# Mutating a nanobody against the minor tail protein

The target is the minor tail protein: MAVGMTAYLANKLLDHVFRNVAYTPPAVVYFRPHIGDPGALGTANGSANTTRYAMSFGVAGASTAGQIALTNFPEHTLNATETITHGSIWDAASGGNCLITGQATVSKGGVSGDIIRLASDIVGITPIAA

The starting nanobody, numbered sequentially along its chain, is: EVQLVESGGGLVQPGRSLTLSCAASGFTVYDYILGWYRQAPGKQRELVAAIQYTVPEYADSVKGRFTISRDNAKNSIYLQMNSLRPEDTALYYCARNVGLYEGDEYYYWGQGTQVTVSS

Here is the predicted structure of the unmutated complex.
Amino acid sequence: MAVGMTAYLANKLLDHVFRNVAYTPPAVVYFRPHIGDPGALGTANGSANTTRYAMSFGVAGASTAGQIALTNFPEHTLNATETITHGSIWDAASGGNCLITGQATVSKGGVSGDIIRLASDIVGITPIAA
Amino acid sequence: EVQLVESGGGLVQPGRSLTLSCAASGFTVYDYILGWYRQAPGKQRELVAAIQYTVPEYADSVKGRFTISRDNAKNSIYLQMNSLRPEDTALYYCARNVGLYEGDEYYYWGQGTQVTVSS
């Protein structure tokens, strides 16, 4: 039911930082639109159009410590009557591993042929040290 | 070389149980999304269950009846299928997702094991 960082990404980060295990960053990360909660692996409730869209991000912490923000506006064409409510971020255009799942602040729907634009996306790891 | 070998299929009566096995070689199963897919005659291949680390995911049609598991020591995944129904009849495939470097193919697939649920 919950969205957020997947176990895959969490384990990679923990091993990288605490066990000196290299983690090769994906050259590009990709957005996958969903009509419901993507699940813990990101594999559930995908939009009928299975396309994933390249994302570009600014520098982490530029506006808010522990956050990174999308800098481009991918456009998703609906292939059915759907409402996009969630998304997932992947390390590949197909296959690969899901890194993050998220819930849209405002759901957007339409019919086949309509275009839904991803206008913003913020990913974060909350710093709590004081 | 990546290989996935399914076993454990067969003919069973409705309401019975069956365990499918998938032995993997050429990679360590723990780090990858591995899953079971099925294809009935005339139907599209569909995801049944997937697992990465200790985290499973199931198709709605099998939740509560099927359980996916992994045995790292045997480098294998399993599908425990309980309360089988005729609509579970299909060729079941074990699959690993393809990483960034694999081009146009999305998964490595086994050859499949047939499950037939019939009186």
């Amino acid at each position: 039911m919950a969205v957020g960082m997947t176990a895959y990404l969490a384990n990679k980060l923990l091993d990288h930082v605490f066990r000196n295990v290299a983690y090769t960053p994906p050259a590009v990360v990709y957005f996958r639109p969903h009509i419901g909660d993507p699940g813990a692996l990101g594999t559930a409730n995908g939009s009928a159009n299975t396309t994933r869209y390249a994302m570009s991000f600014g520098v982490a912490g530029a506006s808010t410590a522990g956050q990174i923000a999308l800098t481009n506006f991918p456009e998703h064409t609906l292939n059915a009557t759907e409402t996009i409510t969630h998304g997932s971020i992947w390390d590949a255009a197909s296959g690969g591993n899901c890194l993050i799942t998220g819930q849209a602040t405002v759901s957007k729907g339409g019919v086949s042929g309509d275009i839904i634009r991803l206008a913003s996306d913020i990913v974060g790891i909350t710093p709590i040290a004081a | 070389e990546v290989q996935l070998v399914e076993s454990g299929g067969g003919l069973v009566q409705p309401g019975r149980s069956l365990t499918l096995s998938c032995a993997a070689s050429g990679f360590t199963v723990y780090d990858y999304i591995l899953g079971w897919y099925r294809q009935a005659p005339g139907k599209q291949r569909e995801l049944v269950a997937a697992i990465q680390y200790t985290v499973p995911e199931y198709a709605d049609s099998v939740k509560g009846r099927f359980t996916i598991s992994r045995d790292n020591a045997k480098n294998s995944i399993y599908l425990q299928m309980n309360s089988l129904r005729p609509e579970d009849t299909a060729l079941y495939y074990c699959a690993r997702n393809v990483g960034l470097y694999e081009g146009d193919e999305y998964y490595y697939w086994g050859q499949g094991t047939q499950v037939t649920v019939s009186s």

All structures and binding changes here are computed rather than measured, and reflect how a structure prediction model rates each variant's interface.

## 1. Q52T and L100Y

Q52T in CDR2 and L100Y in CDR3 are together predicted to destabilize the complex. In the starting design, Q52 lies against target Y8 and L41 and hydrogen-bonds to target N97, while L100 rests on target P26, D91 and A92. The variant cannot be placed reliably, so its contacts are unknown. The starting design remains the incumbent, the best so far.

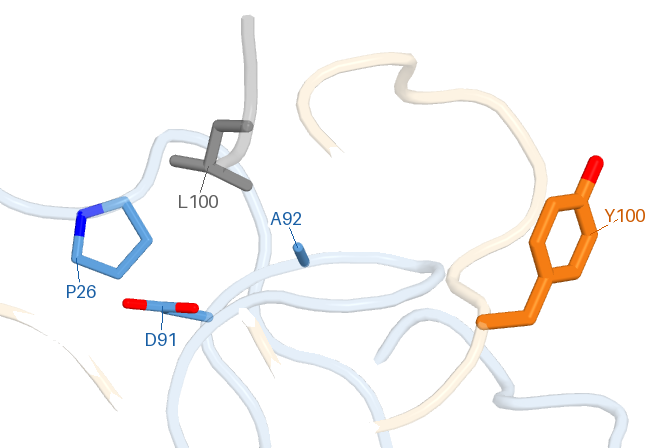
L100Y is overlaid on the earlier pose near target P26, D91 and A92, with the old side chain gray, the new one orange and target residues blue. These views use one predicted model apiece and draw its polar contacts as dashes; some don't hold up in repeat predictions, and the text doesn't count them.

## 2. A50V and Q52S

The CDR2 pair A50V and Q52S scores below the incumbent. A50 only grazes target L41 beforehand, and no trustworthy pose emerges afterward. Serine keeps position 52 polar but may be too short to reach target N97 as glutamine does.

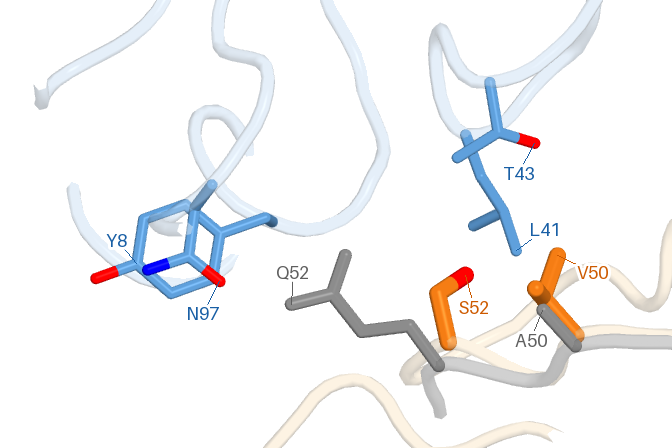
Q52S and A50V are overlaid on the earlier pose beside target Y8, L41, T43 and N97.

## 3. A50K and Y53L

With A50K and Y53L, the nanobody ranks lower. Its Y53 ring normally sits against A7, Y8 and N11 on a target helix. The new arrangement is uncertain, but losing that broad ring could hurt, as could putting a charged lysine near the target's hydrophobic L41.

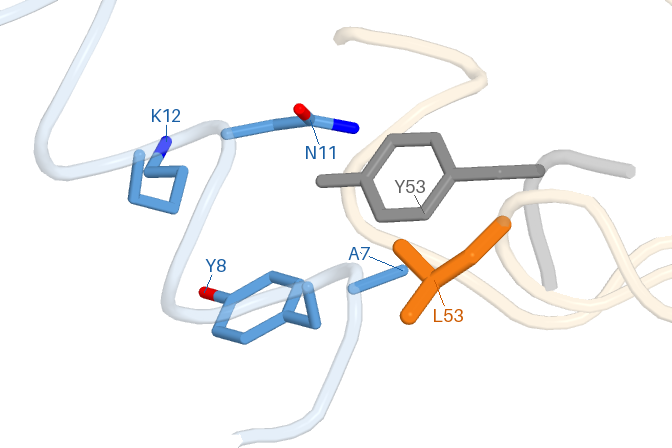
Y53L is shown with target A7, Y8, N11 and K12.

## 4. Q52H and V55W

Combining Q52H with V55W is predicted to diminish binding. Both original CDR2 residues touch target L41, so two rigid rings might crowd that spot. Without a dependable pose, this remains an inference.

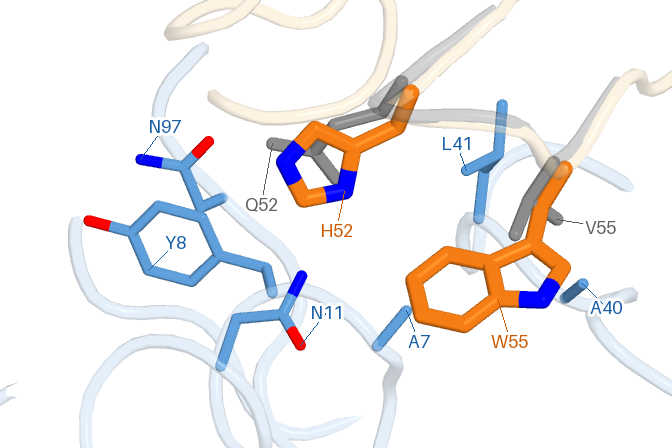
Q52H and V55W are superimposed on the earlier pose among target residues including Y8, L41 and N97.

## 5. I33L and E105P

I33L in CDR1 and E105P in CDR3 score above the incumbent, and both are carried forward. I33 merely brushes target L41, W90, G96 and N97, whereas leucine settles against L41. E105 has no consistent partner, and proline just reaches target S94. Elsewhere, binder D31 gains a salt bridge to target K12, while binder Y106 loses its packing against S94.

Leucine's branching may fit the hydrophobic surface better, and proline may stiffen CDR3, but their contributions cannot be separated.

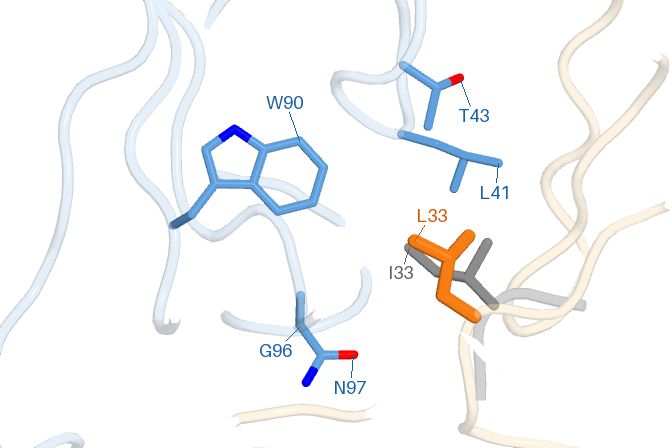
I33L appears with target L41, T43, W90, G96 and N97.

## 6. Y53V and N97Y

A variant carrying Y53V and N97Y ranks far lower than the new incumbent. Besides removing the ring that meets the target helix, it replaces binder N97, which lies against target G95 and hydrogen-bonds to the G96 backbone. Glycines leave their backbone accessible, plausibly suiting a compact amide better than tyrosine. The variant's own contacts are unresolved.

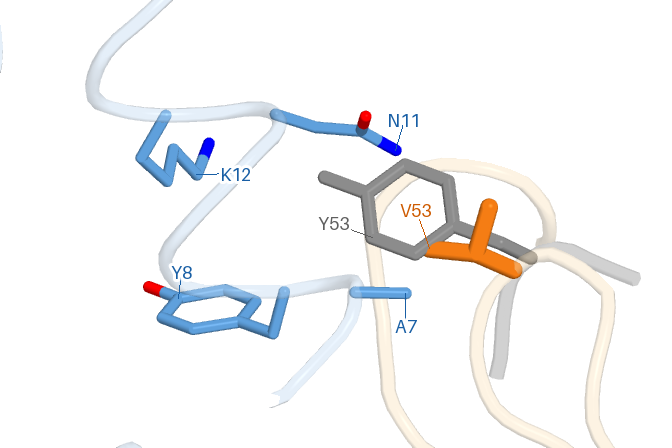
Y53V is laid onto the earlier pose beside target A7, Y8, N11 and K12.

## 7. A50M and V55A

A50M with V55A is predicted to destabilize the complex severely. In the incumbent, V55 presses against target L41 and A50 skims it. No convincing pose forms for the variant, though alanine may give up useful hydrophobic contact and methionine may need more room than is available.

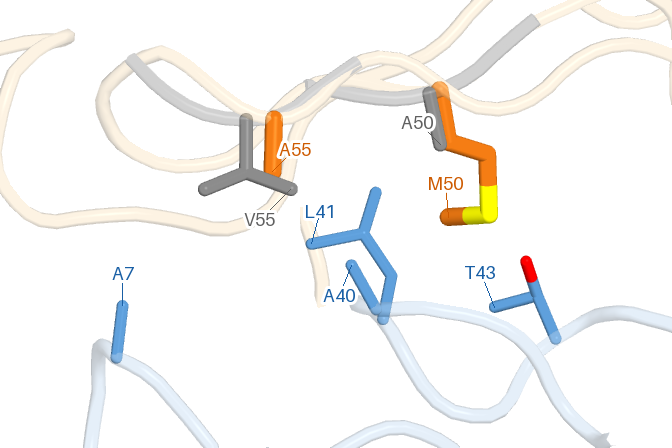
V55A and A50M are drawn with target A7, A40, L41 and T43.

## 8. Y53N and V55W

Y53N and V55W together score far below the incumbent. The original residues cover the target helix and target L41, respectively, and their replacements cannot be located with confidence. Asparagine offers much less packing surface than tyrosine, and extra bulk at 55 apparently does not compensate.

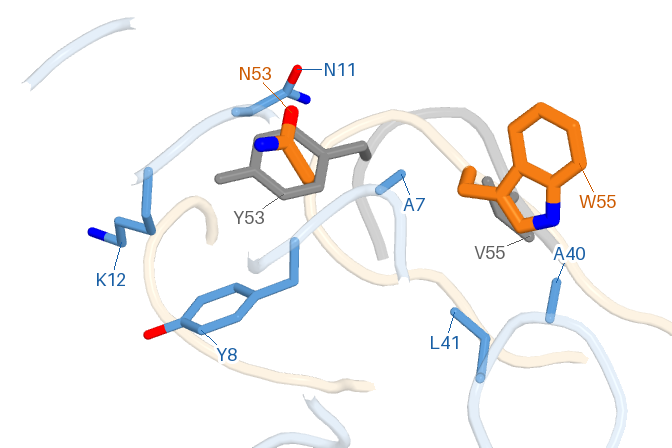
V55W and Y53N appear among target residues including Y8, N11 and L41.

## 9. I51M and Q52A

Predicted binding diminishes sharply with I51M and Q52A. Binder I51 has only marginal contact with target L41, whereas Q52 meets target Y8 and hydrogen-bonds to target N97. Losing the glutamine amide is a plausible cause, although the new pose is unclear and methionine could also disturb CDR2.

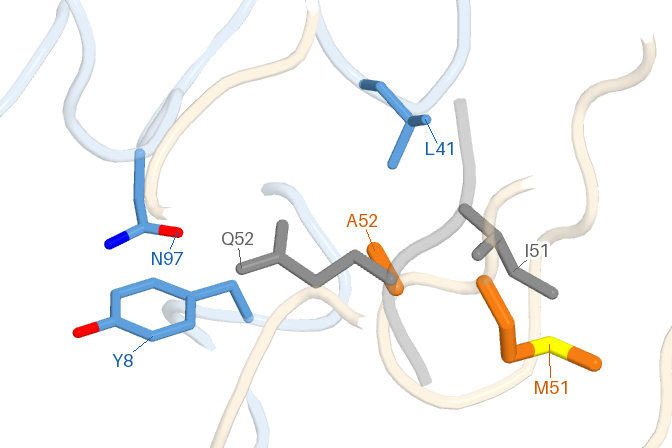
Q52A and I51M are shown beside target Y8, L41 and N97.

## 10. D31L and Y53W

Introducing D31L in CDR1 and Y53W in CDR2 ranks the design much lower. Leucine cannot keep the salt bridge from binder D31 to target K12, and tryptophan may be too large for tyrosine's place on the helix. There is no reliable structure to distinguish these explanations.

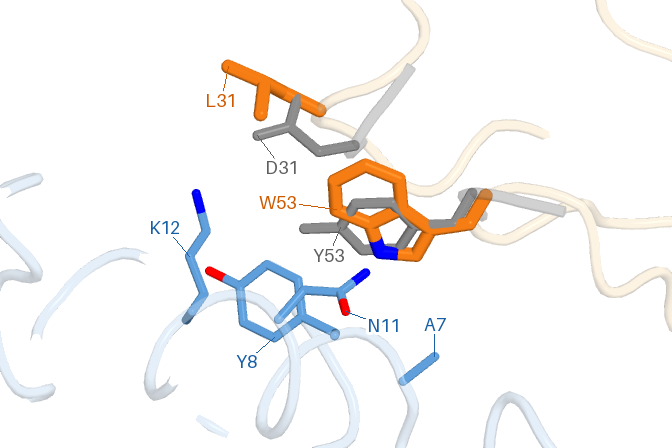
Y53W and D31L are overlaid on the earlier pose with target A7, Y8, N11 and K12.

## 11. L33I and E57Y

The reversion L33I, paired with E57Y in CDR2, scores below the incumbent. Both original residues lean on target L41, and E57 also touches target G39 and hydrogen-bonds to the A40 backbone. The variant has no well-defined placement, so either mutation might be upsetting the fit to this loop.

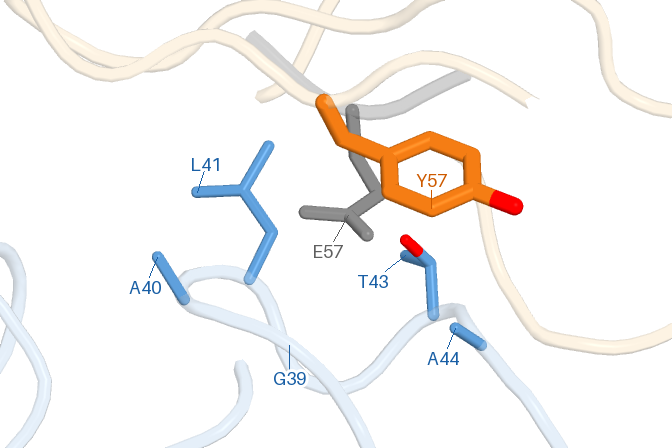
E57Y is drawn with target G39, A40, L41, T43 and A44.

## 12. E57Y and V98T

E57Y with V98T ranks about level with the incumbent, which stays. Tyrosine trades glutamate's contacts for packing against target T43 and A44, and binder V55 picks up target A40. In CDR3, position 98 swaps a light touch on target G96 for one on G95. Because Y57 is tolerated here, L33I becomes the likelier liability in variant 11, though V98T could be compensating.

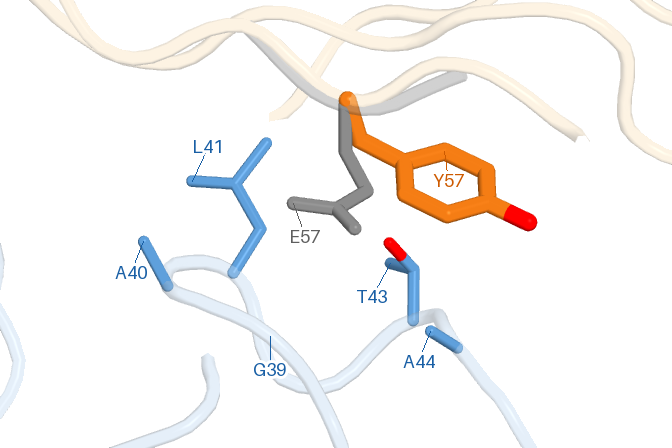
E57Y is shown along target G39, A40, L41, T43 and A44.

## 13. Y53N and E57D

The complex is predicted to be destabilized by Y53N plus E57D. One mutation removes the ring facing the target helix, and the other shortens the side chain reaching the target A40 backbone. The new contacts are uncertain, but every variant that replaces Y53 has so far fallen behind.

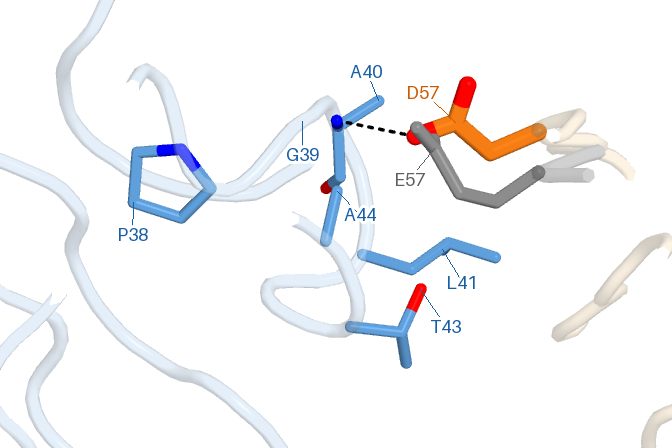
E57D appears beside target P38, G39, A40, L41, T43 and A44.

## 14. E57D and L100Y

E57D plus L100Y is predicted to boost binding, making this variant the incumbent. Aspartate stays against target L41 but gives up the G39 contact and the A40 hydrogen bond. Neither leucine nor tyrosine at binder position 100 has a consistent partner in this comparison, so the contacts do not explain the gain. Each mutation appeared earlier in a lower-ranking pair, which shows how little a pair's result can say about either member.

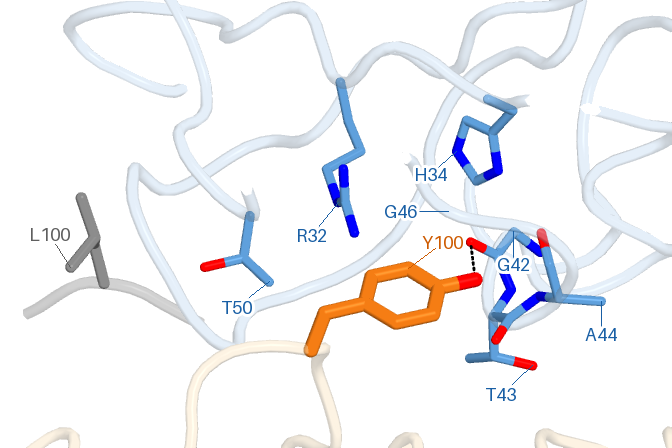
L100Y is shown with the old binder laid onto the new pose, alongside target residues including R32, H34, T43 and A44.

## 15. V98N and Y107F

The CDR3 mutations V98N and Y107F rank higher, and both are kept. V98 only skims target G95 and G96, while N98 forms a backbone-to-backbone hydrogen bond with G96. Valine makes that same bond in the starting design, so asparagine may help indirectly, through loop shape. Phenylalanine preserves tyrosine's packing against target G95, suggesting the hydroxyl is dispensable. Binder L33 meanwhile loses its packing against target L41.

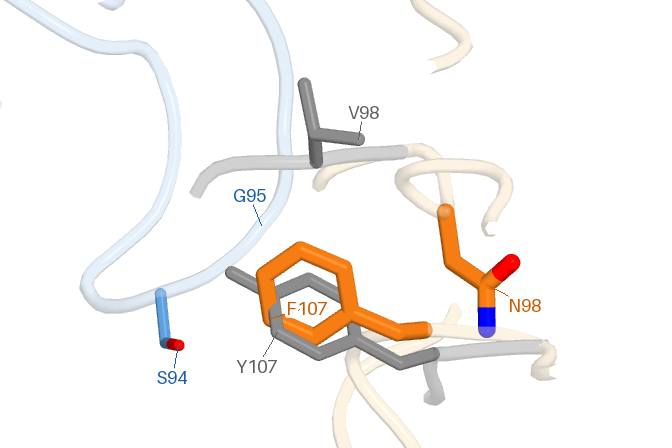
V98N and Y107F appear near target S94 and G95, with the old binder laid onto the new pose.

## 16. P56I and Y101D

P56I in CDR2 and Y101D in CDR3 leave predicted binding essentially unchanged, and neither is adopted. Position 56 grazes target L41 with either side chain, and position 101 finds no lasting partner. Binder L33 regains contact with L41 without evident net benefit. Both mutated sites seem peripheral.

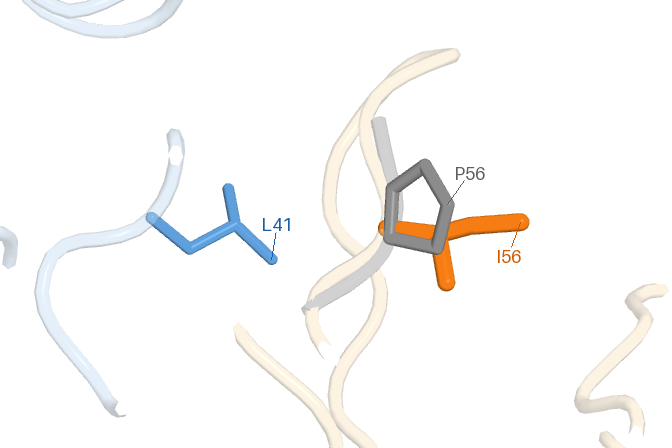
P56I is drawn next to target L41.

## 17. A50L and N97G

With A50L and N97G, the variant scores below the incumbent. Leucine presses against target T43, which alanine only brushed, while glycine loses the hold of binder N97 on target G95 and G96.

The pose also shifts. Binder D31 pairs with target K12, and binder N98 meets target W90 and G95. However, binder L33 comes away from T43 and W90, and framework L47 leaves T43. The new contacts apparently do not repay those lost.

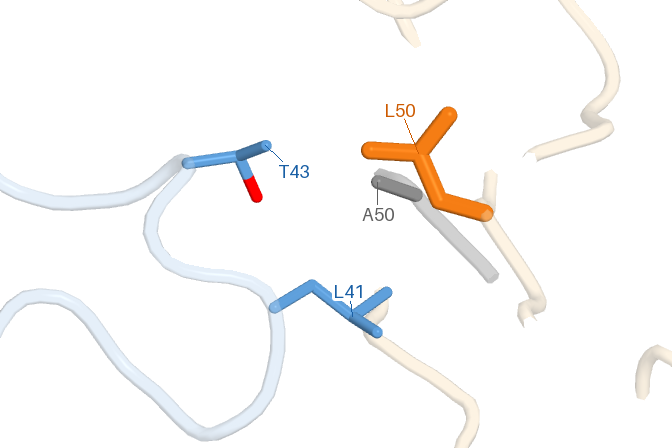
A50L is shown with target L41 and T43.

## 18. Q52W and D57L

Q52W and D57L are predicted to diminish binding greatly. In the incumbent, Q52 spans target Y8, L41 and N97, and D57 sits against target G39 and L41. The variant yields no credible pose. Tryptophan may overfill the junction that glutamine occupies, and leucine removes a polar group beside the target loop.

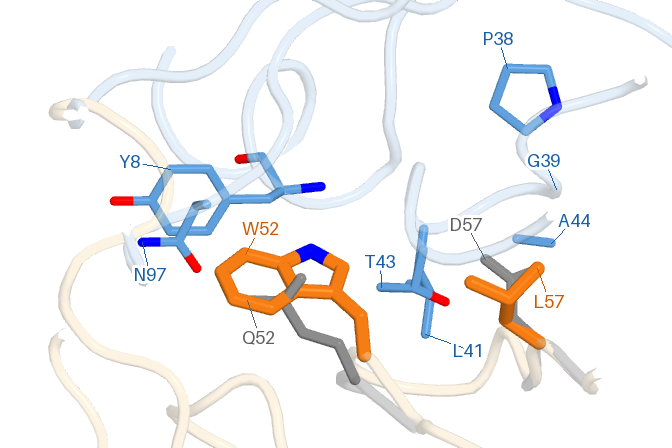
D57L and Q52W are overlaid on the earlier pose among target residues including Y8, G39, L41 and N97.

## What the predictions favor

The best design is variant 15, which carries I33L, E57D, V98N, L100Y, E105P and Y107F. It ranks far higher than the start, and its predicted interface is moderately confident.

Its sequence is: EVQLVESGGGLVQPGRSLTLSCAASGFTVYDYLLGWYRQAPGKQRELVAAIQYTVPDYADSVKGRFTISRDNAKNSIYLQMNSLRPEDTALYYCARNNGYYEGDPYFYWGQGTQVTVSS

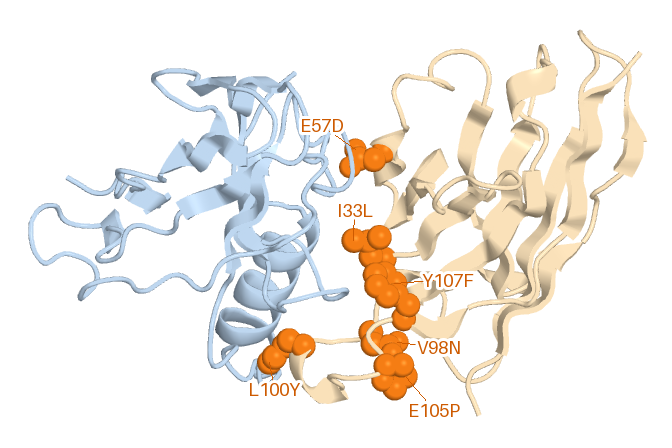
The whole final complex shows the target in pale blue and the binder in pale orange, with side chains that differ from the start as orange spheres.

In CDR2, the predictions favor a slender amide, Q52, to reach target Y8, L41 and N97, and an aromatic Y53 against the helix at A7, Y8 and N11. A modest hydrophobic V55 covers target L41. Position 57 is more permissive, with aspartate against target G39 and L41 in the best design. Outside CDR2, binder L33 supplies hydrophobic contact with target T43 and W90, and framework L47 also meets T43.

In CDR3, they favor compact asparagines at 97 and 98, which hydrogen-bond to the target G96 backbone, with aromatic Y106 and F107 against target S94 and G95. In the final model, binder Y100 lies along target T24, P25, P26 and D91 and hydrogen-bonds to the T24 backbone, although these contacts are not established when it is first introduced.

The changes to avoid are replacing binder Q52, Y53, V55 or N97 and enlarging A50. Every variant that does so ranks lower, but all carry paired mutations, so the case against any single change remains an inference.